Mutating an antibody against an archaeal Sm-like protein

The starting design is an antibody Fv whose loops sit against the strands and C-terminal stretch of its target, a putative snRNP Sm-like protein from the TACK group.

Target sequence: MSSAMRYLAKSMNGSVLVILKNGVYVRGILKSYDNHLNLILDNAEEIMEGNAKKLGKRVLIRGDNVIAISTQKIEIGEEE

Starting design: VH: QVQLQESGPGLVKPSQTLSLTCSFSGFSLTEKYIGVGWIRQPSGKGLEWLAYINWKDRKLYNPSLKSRLTISKDTSKNQVSLKITSVTAADTAVYFCARVFLGVINYWGQGTLVTVSS VL: DIQMTQSTSSLSASVGDRVTITCRASQRIDSRLAWYQQKPGKAVKLLIYYTPILQSGVPSRFSGSGSGTDYTLTISSLQQEDFATYFCQQHLEYPQTFGQGTKLEIK

A model of the two together, with the target as the first chain:
């Protein structure tokens, strides 16, 4: 299992921030992943500078758009 | 549009405390995921990250300088302050404040030169 | 701390050239790499973050690539306004750290 897959496994059911190739950030609760970084997020929110937009209860993120996935404080701000 | 401007004393004597203020507009430190950081650049040298404060009053300092640094904010005035105690010639630099969004430094001030000289 | 190294302190190139600036991290930074442009008398500008993502308003001739410890900034067709000093920076952990800079001089 790659270090990326171990990281995702530990992040299951936790908050994650997904950084997309187009500069959009998506925050949500990680519910599913696969080897191609296709992700299912619950309660997902699209975050851009000055804006946040709810995306729905359950959202699929295509892995080919993903640059990074993070739960680190620097990248997600401080968790509440 | 986001703007940041540093102000400082210009000249400081060794062993004194250096006080810097960042005044900014176009955003507020009440905005989620937003912070302000300080970076300095000694003449002819690289950039050194100093300190950071965010919308939740989380404060982080460069460990090499941590005992000498204090960062604070006044959200109502759109200001962030940095103090550096016990300055020496090694603290002579241009000091920048910068806006940070989700850990990325995306807007910088013009910088203010501080010279430490007897 | 993660040390960032730009092995070249200055480069000379002509308008229209393809220019590549390199940056190496002392440990893996997992694509958390930003590039900045510094011009005399102007505020430092963010160009690129998370390795390939262009900041809004940055011309498409700028691109970033790399992985692990080795990263590059490329200017595909150099313009006269691109004369500046370029810094890389890791944004994986605090303290965030910068390369020493590469000054790009236009012939």
């Amino acid at each position: 299992m790659s270090s990326a897959m171990r990281y995702l496994a530990k992040s299951m059911n936790g908050s994650v921030l997904v950084i997309l190739k187009n500069g959009v950030y998506v925050r949500g609760i990680l519910k599913s992943y696969d080897n191609h970084l296709n992700l299912i997020l619950d309660n997902a929110e699209e975050i851009m500078e000055g804006n946040a937009k709810k995306l729905g209860k359950r959202v699929l993120i295509r892995g080919d758009n993903v640059i990074a996935i993070s739960t680190q404080k620097i990248e997600i701000g401080e968790e509440e | 549009q986001v703007q940041l401007q540093e102000s400082g004393p210009g000249l400081v004597k060794p062993s004194q405390t250096l006080s810097l203020t960042c005044s900014f507009s176009g955003f507020s430190l009440t905005e989620k995921y937003i912070g302000v950081g300080w970076i300095r650049q000694p003449s002819g040298k690289g950039l050194e990250w100093l300190a950071y404060i965010n919308w939740k009053d989380r404060k982080l300092y460069n460990p090499s300088l941590k005992s000498r640094l204090t960062i604070s904010k006044d959200t109502s005035k759109n200001q962030v302050s940095l103090k550096i105690t016990s300055v020496t010639a090694a603290d002579t630099a241009v000091y920048f404040c910068a806006r940070v969004f989700l850990g990325v430094i995306n807007y910088w001030g013009q910088g203010t030169l501080v010279t430490v000289s007897s | 701390d993660i040390q960032m190294t730009q092995s070249t302190s200055s480069l000379s190139a002509s308008v229209g050239d393809r220019v590549t600036i390199t940056c190496r991290a002392s440990q893996r930074i997992d694509s958390r790499l930003a590039w900045y442009q510094q011009k005399p008398g102007k505020a430092v500008k963010l160009l690129i973050y998370y390795t390939p993502i262009l900041q809004s308003g940055v011309p498409s001739r700028f691109s970033g690539s790399g992985s692990g410890t080795d990263y590059t900034l490329t200017i595909s067709s150099l313009q006269q306004e691109d004369f500046a000093t370029y810094f890389c920076q890791q944004h994986l952990e605090y303290p965030q750290t910068f390369g020493q800079g590469t000054k790009l001089e236009i012939k």

Antibody residues are marked heavy or light and numbered sequentially along each chain. In CDR-H3, heavy Arg99 and Asn106 engage target Glu49, while heavy Phe101 and Leu102 rest against target Tyr25. Light Tyr50 covers a largely hydrophobic patch around target Ile19. All structures and outcomes here are computed rather than measured, so real binding may differ.

What does light Leu92Phe do in CDR-L3?

Result: Predicted affinity is about the same, and the starting design stays. The leucine only grazes target Gln72 and Ile74. The phenylalanine makes a backbone hydrogen bond to Gln72, but its larger ring seems to add little at this edge of the interface.

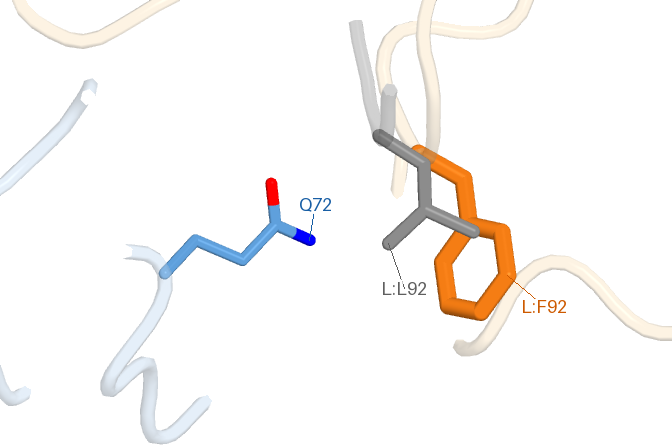
Light Leu92Phe beside target Gln72, with the old side chain gray, the new one orange and the target blue. Throughout, dashed lines are the polar contacts of just the one model drawn; some don't hold up in repeat predictions, and the text doesn't count them.

How does heavy Asn106Tyr fare with light His91Val?

Result: The pair is predicted to weaken binding. Heavy Asn106 hydrogen-bonds to target Glu49, and light His91 in CDR-L3 brushes target Ile74 and Glu75. A bulky tyrosine may not fit where the small amide does, but the variant has no reliable pose, so the cause is uncertain.

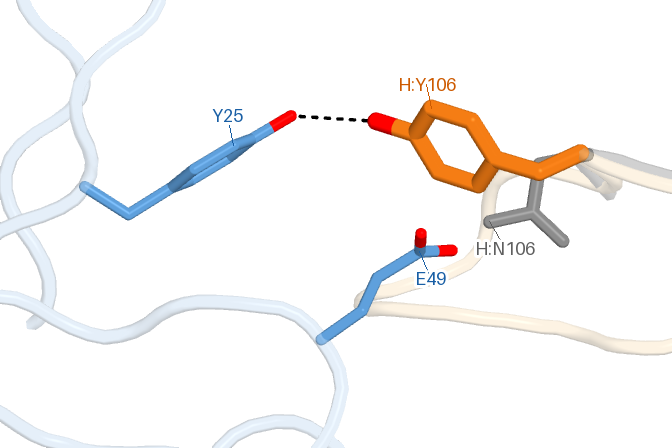
Heavy Asn106Tyr with target Tyr25 and Glu49.

What follows from heavy Tyr33Leu, light Tyr50Ser and light Leu92Asp?

Result: This variant underperforms in silico. Heavy Tyr33 in CDR-H1 hydrogen-bonds to target Arg27 and lies against Ile47. Light Tyr50 in CDR-L2 hydrogen-bonds to target Glu75 besides covering its patch. Removing both rings probably costs packing and polar contacts, while light Asp92 adds charge at the rim. The new contacts cannot be modelled with confidence.

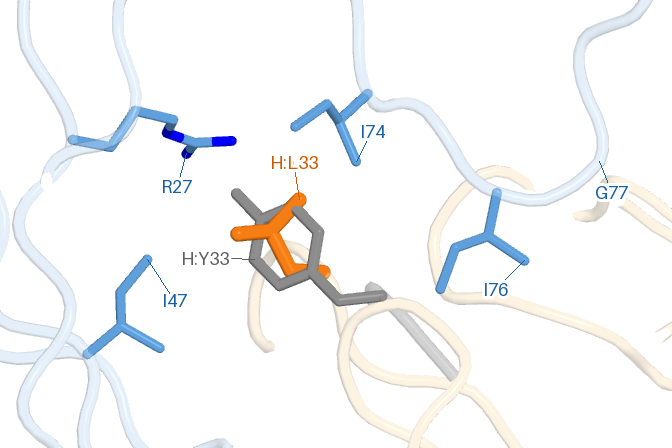
Heavy Tyr33Leu among target residues including Arg27 and Ile47.

What happens with three tyrosines, from heavy Trp55Tyr, light Arg32Tyr and light Leu92Tyr?

Result: Predicted affinity is lower. Heavy Trp55 rests on target Gly77, and light Arg32 in CDR-L1 forms a salt bridge with target Glu75, which a neutral tyrosine cannot reproduce. The variant's placement is uncertain, however, and no single mutation can be blamed.

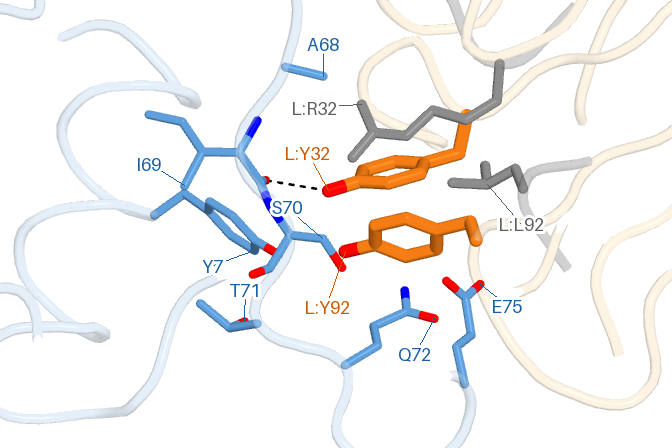
Light Arg32Tyr and Leu92Tyr with target Tyr7, Ala68 through Gln72, and Glu75.

How do heavy Tyr33Pro and light Gln96Tyr act together?

Result: They are computed to be unfavorable, with no dependable pose. Proline cannot supply the hydrogen bond from heavy Tyr33 to target Arg27, and it may distort the loop. In CDR-L3, a larger ring might also disturb the spot where light Gln96 meets target Ile74.

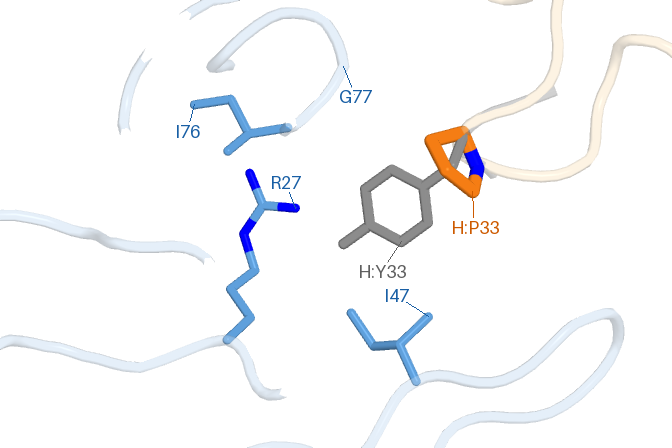
Heavy Tyr33Pro, laid onto the earlier design's pose, with target Arg27, Ile47, Ile76 and Gly77.

What about light Tyr50His, Tyr94Phe and Gln96Leu?

Result: Predicted binding hardly changes, and the mutations are not kept. Light His50 retains target Ile19 but loses the tyrosine's other contacts, including the Glu75 hydrogen bond. Light positions 94 and 96 trade target Ile74 for Ile76, which the leucine only skims. New contacts elsewhere may compensate, among them a salt bridge from heavy Arg58 to target Glu79.

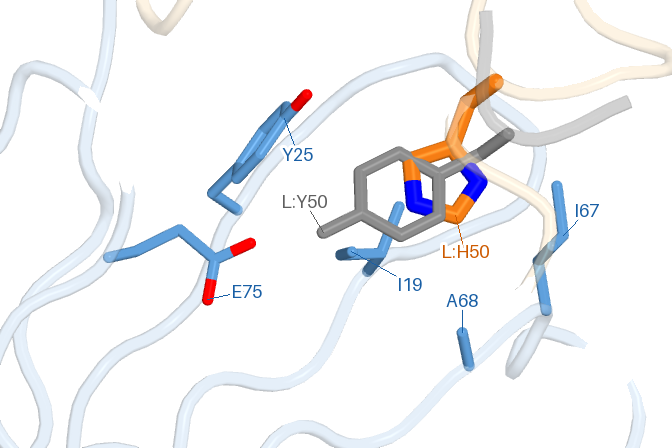
Light Tyr50His with target Ile19, Tyr25, Ile67, Ala68 and Glu75.

What is the effect of heavy Leu102Lys, heavy Tyr107Asn and light His91Lys?

Result: The combination brings a predicted loss. Heavy Leu102 nestles against target Tyr25, Glu75 and Ile76, whereas heavy Tyr107 and light His91 make only glancing contact. Burying lysine's charge in the leucine's place could be costly, though no trustworthy pose is available to support this.

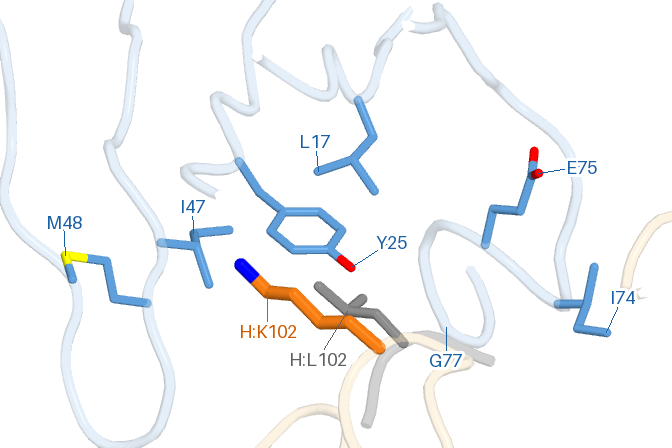
Heavy Leu102Lys, laid onto the earlier design's pose, among target residues including Leu17, Tyr25 and Glu75.

Does light Ile53Leu in CDR-L2 make a difference?

Result: It is computed to be roughly neutral, so the starting design remains the best design so far. Both side chains touch target Ile67, and the leucine exchanges contact with target Gly23 for Lys21. The site appears to accept either hydrophobic shape.

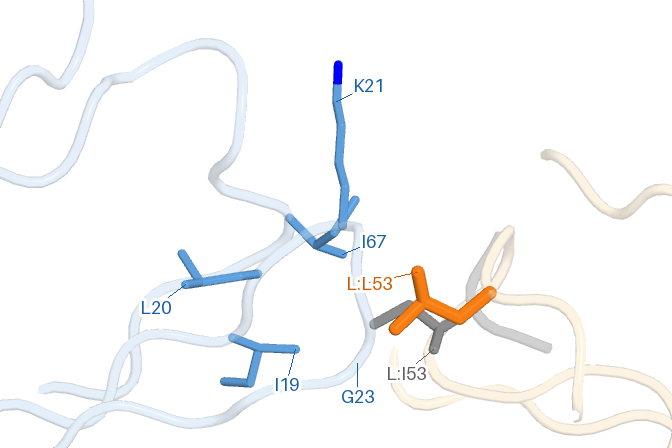
Light Ile53Leu with nearby target residues including Lys21, Gly23 and Ile67.

What does light Ser31Ala do in CDR-L1?

Result: It is predicted to strengthen binding and is carried forward. The mutation removes a hydroxyl group, but neither serine nor alanine touches the target consistently, so direct contacts do not explain the gain.

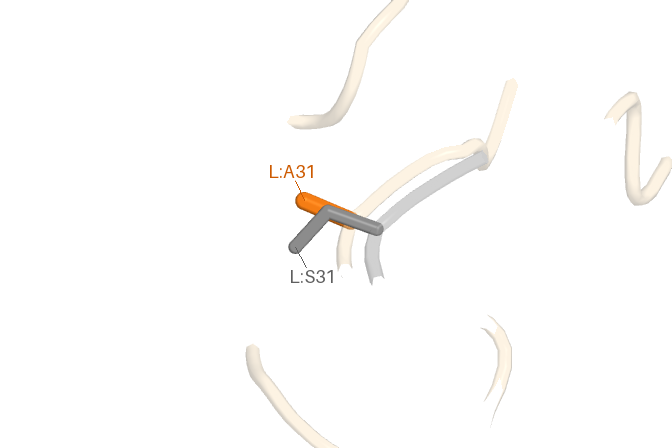
Light Ser31Ala, with no target residue close enough to be drawn.

How do light Arg32Ala and Pro52Gln fare on this background?

Result: The variant outperforms in silico and becomes the best design so far. By this stage light Arg32 only brushes target Ala68, Ile69 and Ser70, and the alanine makes no lasting contact. Light Gln52 lies against target Ile67, as the proline does. The pose shifts, bringing heavy Trp55 onto target Ile76 and letting heavy Lys56 hydrogen-bond to the backbone of target Gly77. This reseating may explain the gain, but the two mutations cannot be separated.

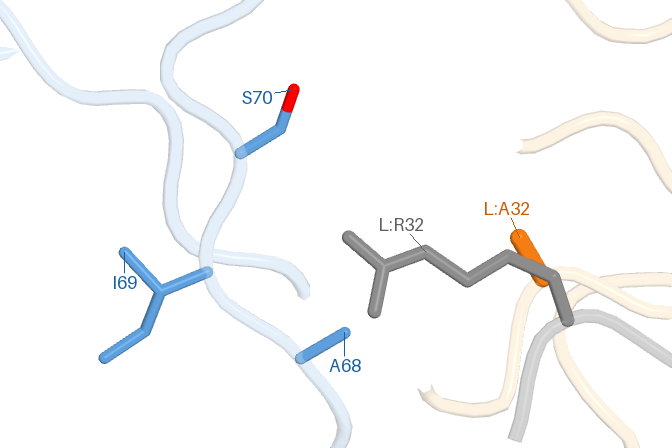
Light Arg32Ala with target Ala68, Ile69 and Ser70.

What comes of heavy Tyr33Ile with light Ala31Asn?

Result: Predicted affinity is far lower. Light Asn31 gains a hydrogen bond to the backbone of target Ile67, but heavy Ile33 loses the bond to target Arg27 and scarcely reaches Ile47. Heavy Trp55 also leaves target Ile76, and heavy Lys56 loses its hydrogen bond. A short, nonpolar side chain plausibly cannot replace the tyrosine, although the light mutation may contribute.

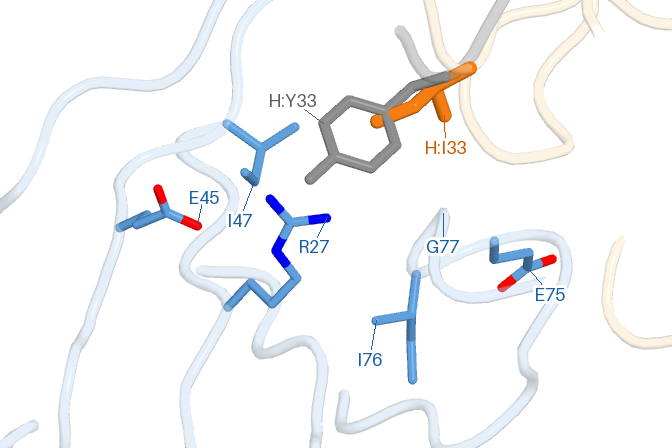
Heavy Tyr33Ile among target residues including Arg27, Ile47 and Ile76.

How does CDR-H2 respond to heavy Arg58Ser and Leu60Phe?

Result: These mutations are predicted to weaken binding. Heavy Arg58 touches target Ile74 and forms a salt bridge with Glu79, and serine keeps neither contact. Heavy Phe60 meets target Ile74 as the leucine does, while heavy Trp55 loses target Ile76. Giving up a positive charge beside the acidic tail is a likely cost.

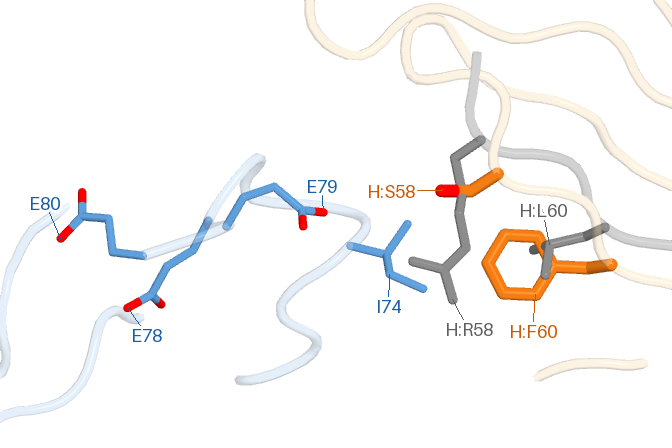
Heavy Arg58Ser and Leu60Phe with target Ile74, Glu78, Glu79 and Glu80.

What happens with heavy Trp55Tyr, Val100Thr and Gly103Leu?

Result: There is a predicted gain, and all three are carried forward. In CDR-H3, heavy Gly103 hardly reaches target Glu75, whereas leucine packs against Gln72, Ile74 and Glu75. Heavy Tyr55 gives up target Ile76 and Gly77 and merely grazes Glu79. Heavy position 100 has no persistent contact before or after. Elsewhere, heavy Lys32 leaves the like charge of target Arg27 and forms a backbone hydrogen bond with Gly50, and heavy Ile34 meets target Glu49, though heavy Lys56 loses its bond. The added packing and reduced repulsion may both help, but no mutation is tested alone.

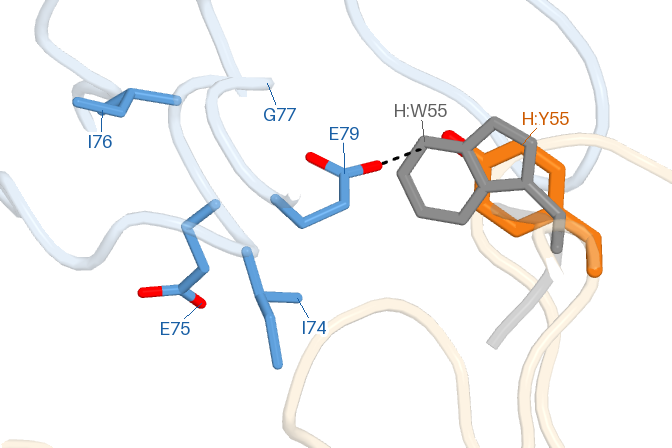
Heavy Trp55Tyr with target Ile74 through Gly77 and Glu79.

What do light Tyr50Phe and Leu92Tyr do together?

Result: They are computed to be strongly unfavorable. Light Phe50 keeps target Ile19, Tyr25 and Ala68 but lacks the hydroxyl that bonds to Glu75. Light position 92 still only skims target Gln72. Heavy Lys32 and Ile34 lose target Gly50 and Glu49, although new packing appears on target Ile74 and Leu17. The hydroxyl may matter in this pose, yet the earlier His50 variant loses the same bond without a net penalty, and light Tyr92 could share the blame.

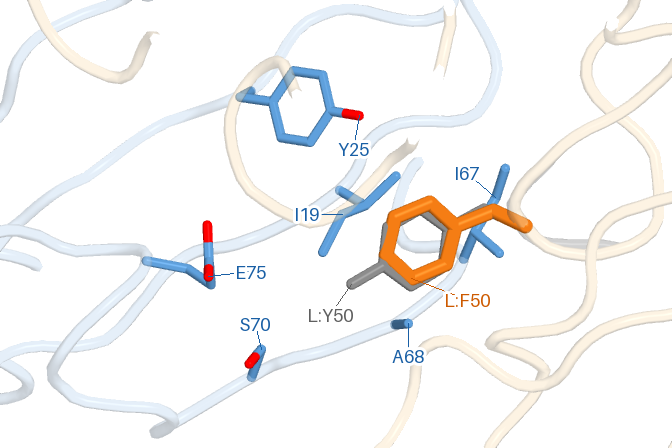
Light Tyr50Phe among target residues including Ile19, Tyr25, Ala68 and Glu75.

How do heavy Glu31Gln, heavy Arg58Tyr and light Ile53Tyr fare?

Result: The predicted loss is large. Heavy Arg58, which now hydrogen-bonds to the backbone of target Glu79 and Glu80, gives way to a tyrosine resting on Gly77. Light Tyr53 keeps target Ile67 but loses Gly23, and heavy Gln31 sits more closely on target Gly50 than the glutamate does. The pose shifts, and heavy Lys32 and Ile34 lose target Gly50 and Glu49. New bonds from heavy Lys32 and Tyr33 to target Glu45 apparently do not make up the difference.

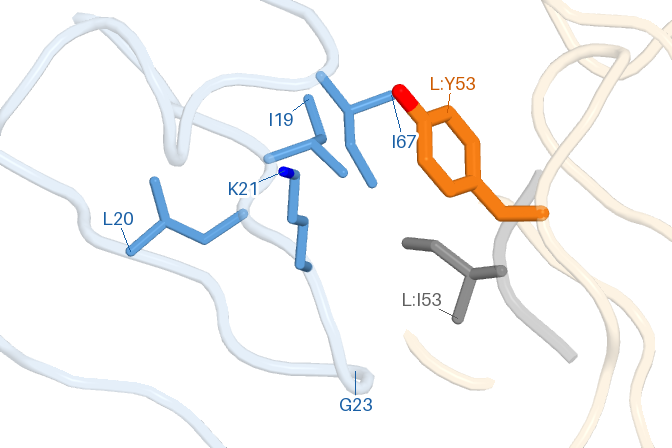
Light Ile53Tyr with nearby target residues including Lys21, Gly23 and Ile67.

The best design overall carries light Ser31Ala, Arg32Ala and Pro52Gln with heavy Trp55Tyr, Val100Thr and Gly103Leu. Its predicted affinity is far higher than that of the starting design, and its interface is modelled with confidence.

Final design: VH: QVQLQESGPGLVKPSQTLSLTCSFSGFSLTEKYIGVGWIRQPSGKGLEWLAYINYKDRKLYNPSLKSRLTISKDTSKNQVSLKITSVTAADTAVYFCARTFLLVINYWGQGTLVTVSS VL: DIQMTQSTSSLSASVGDRVTITCRASQRIDAALAWYQQKPGKAVKLLIYYTQILQSGVPSRFSGSGSGTDYTLTISSLQQEDFATYFCQQHLEYPQTFGQGTKLEIK

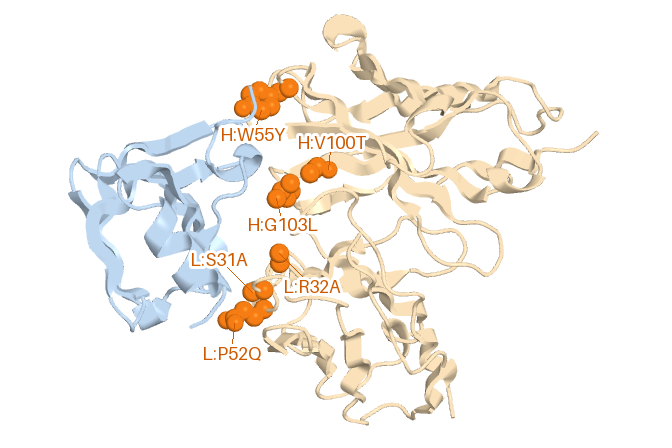
The whole final complex, with the target pale blue, the antibody pale orange and side chains that differ from the start as orange spheres.

For this target, the predictions favor a hydrophobic CDR-H3 flanked by polar partners. Heavy Phe101 and Leu102 cover target Tyr25, heavy Leu103 reaches target Ile74, and heavy Arg99 and Asn106 offer a positive charge and a hydrogen bond to target Glu49. Around them, the favored residues are a tyrosine at heavy 33 for target Arg27 and Ile47, an arginine at heavy 58 for the acidic tail, and a tyrosine at light 50 for target Ile19, Tyr25 and Glu75. Light 53 suits isoleucine or leucine against target Ile67, and light 31 and 32 can be as small as alanine.

The predictions argue against replacing heavy Tyr33 or Arg58, putting charge at heavy 102, enlarging heavy Asn106, or reducing light Tyr50 to serine or phenylalanine. Each of these cautions comes from mutations made in combination, so it is best read as a tendency.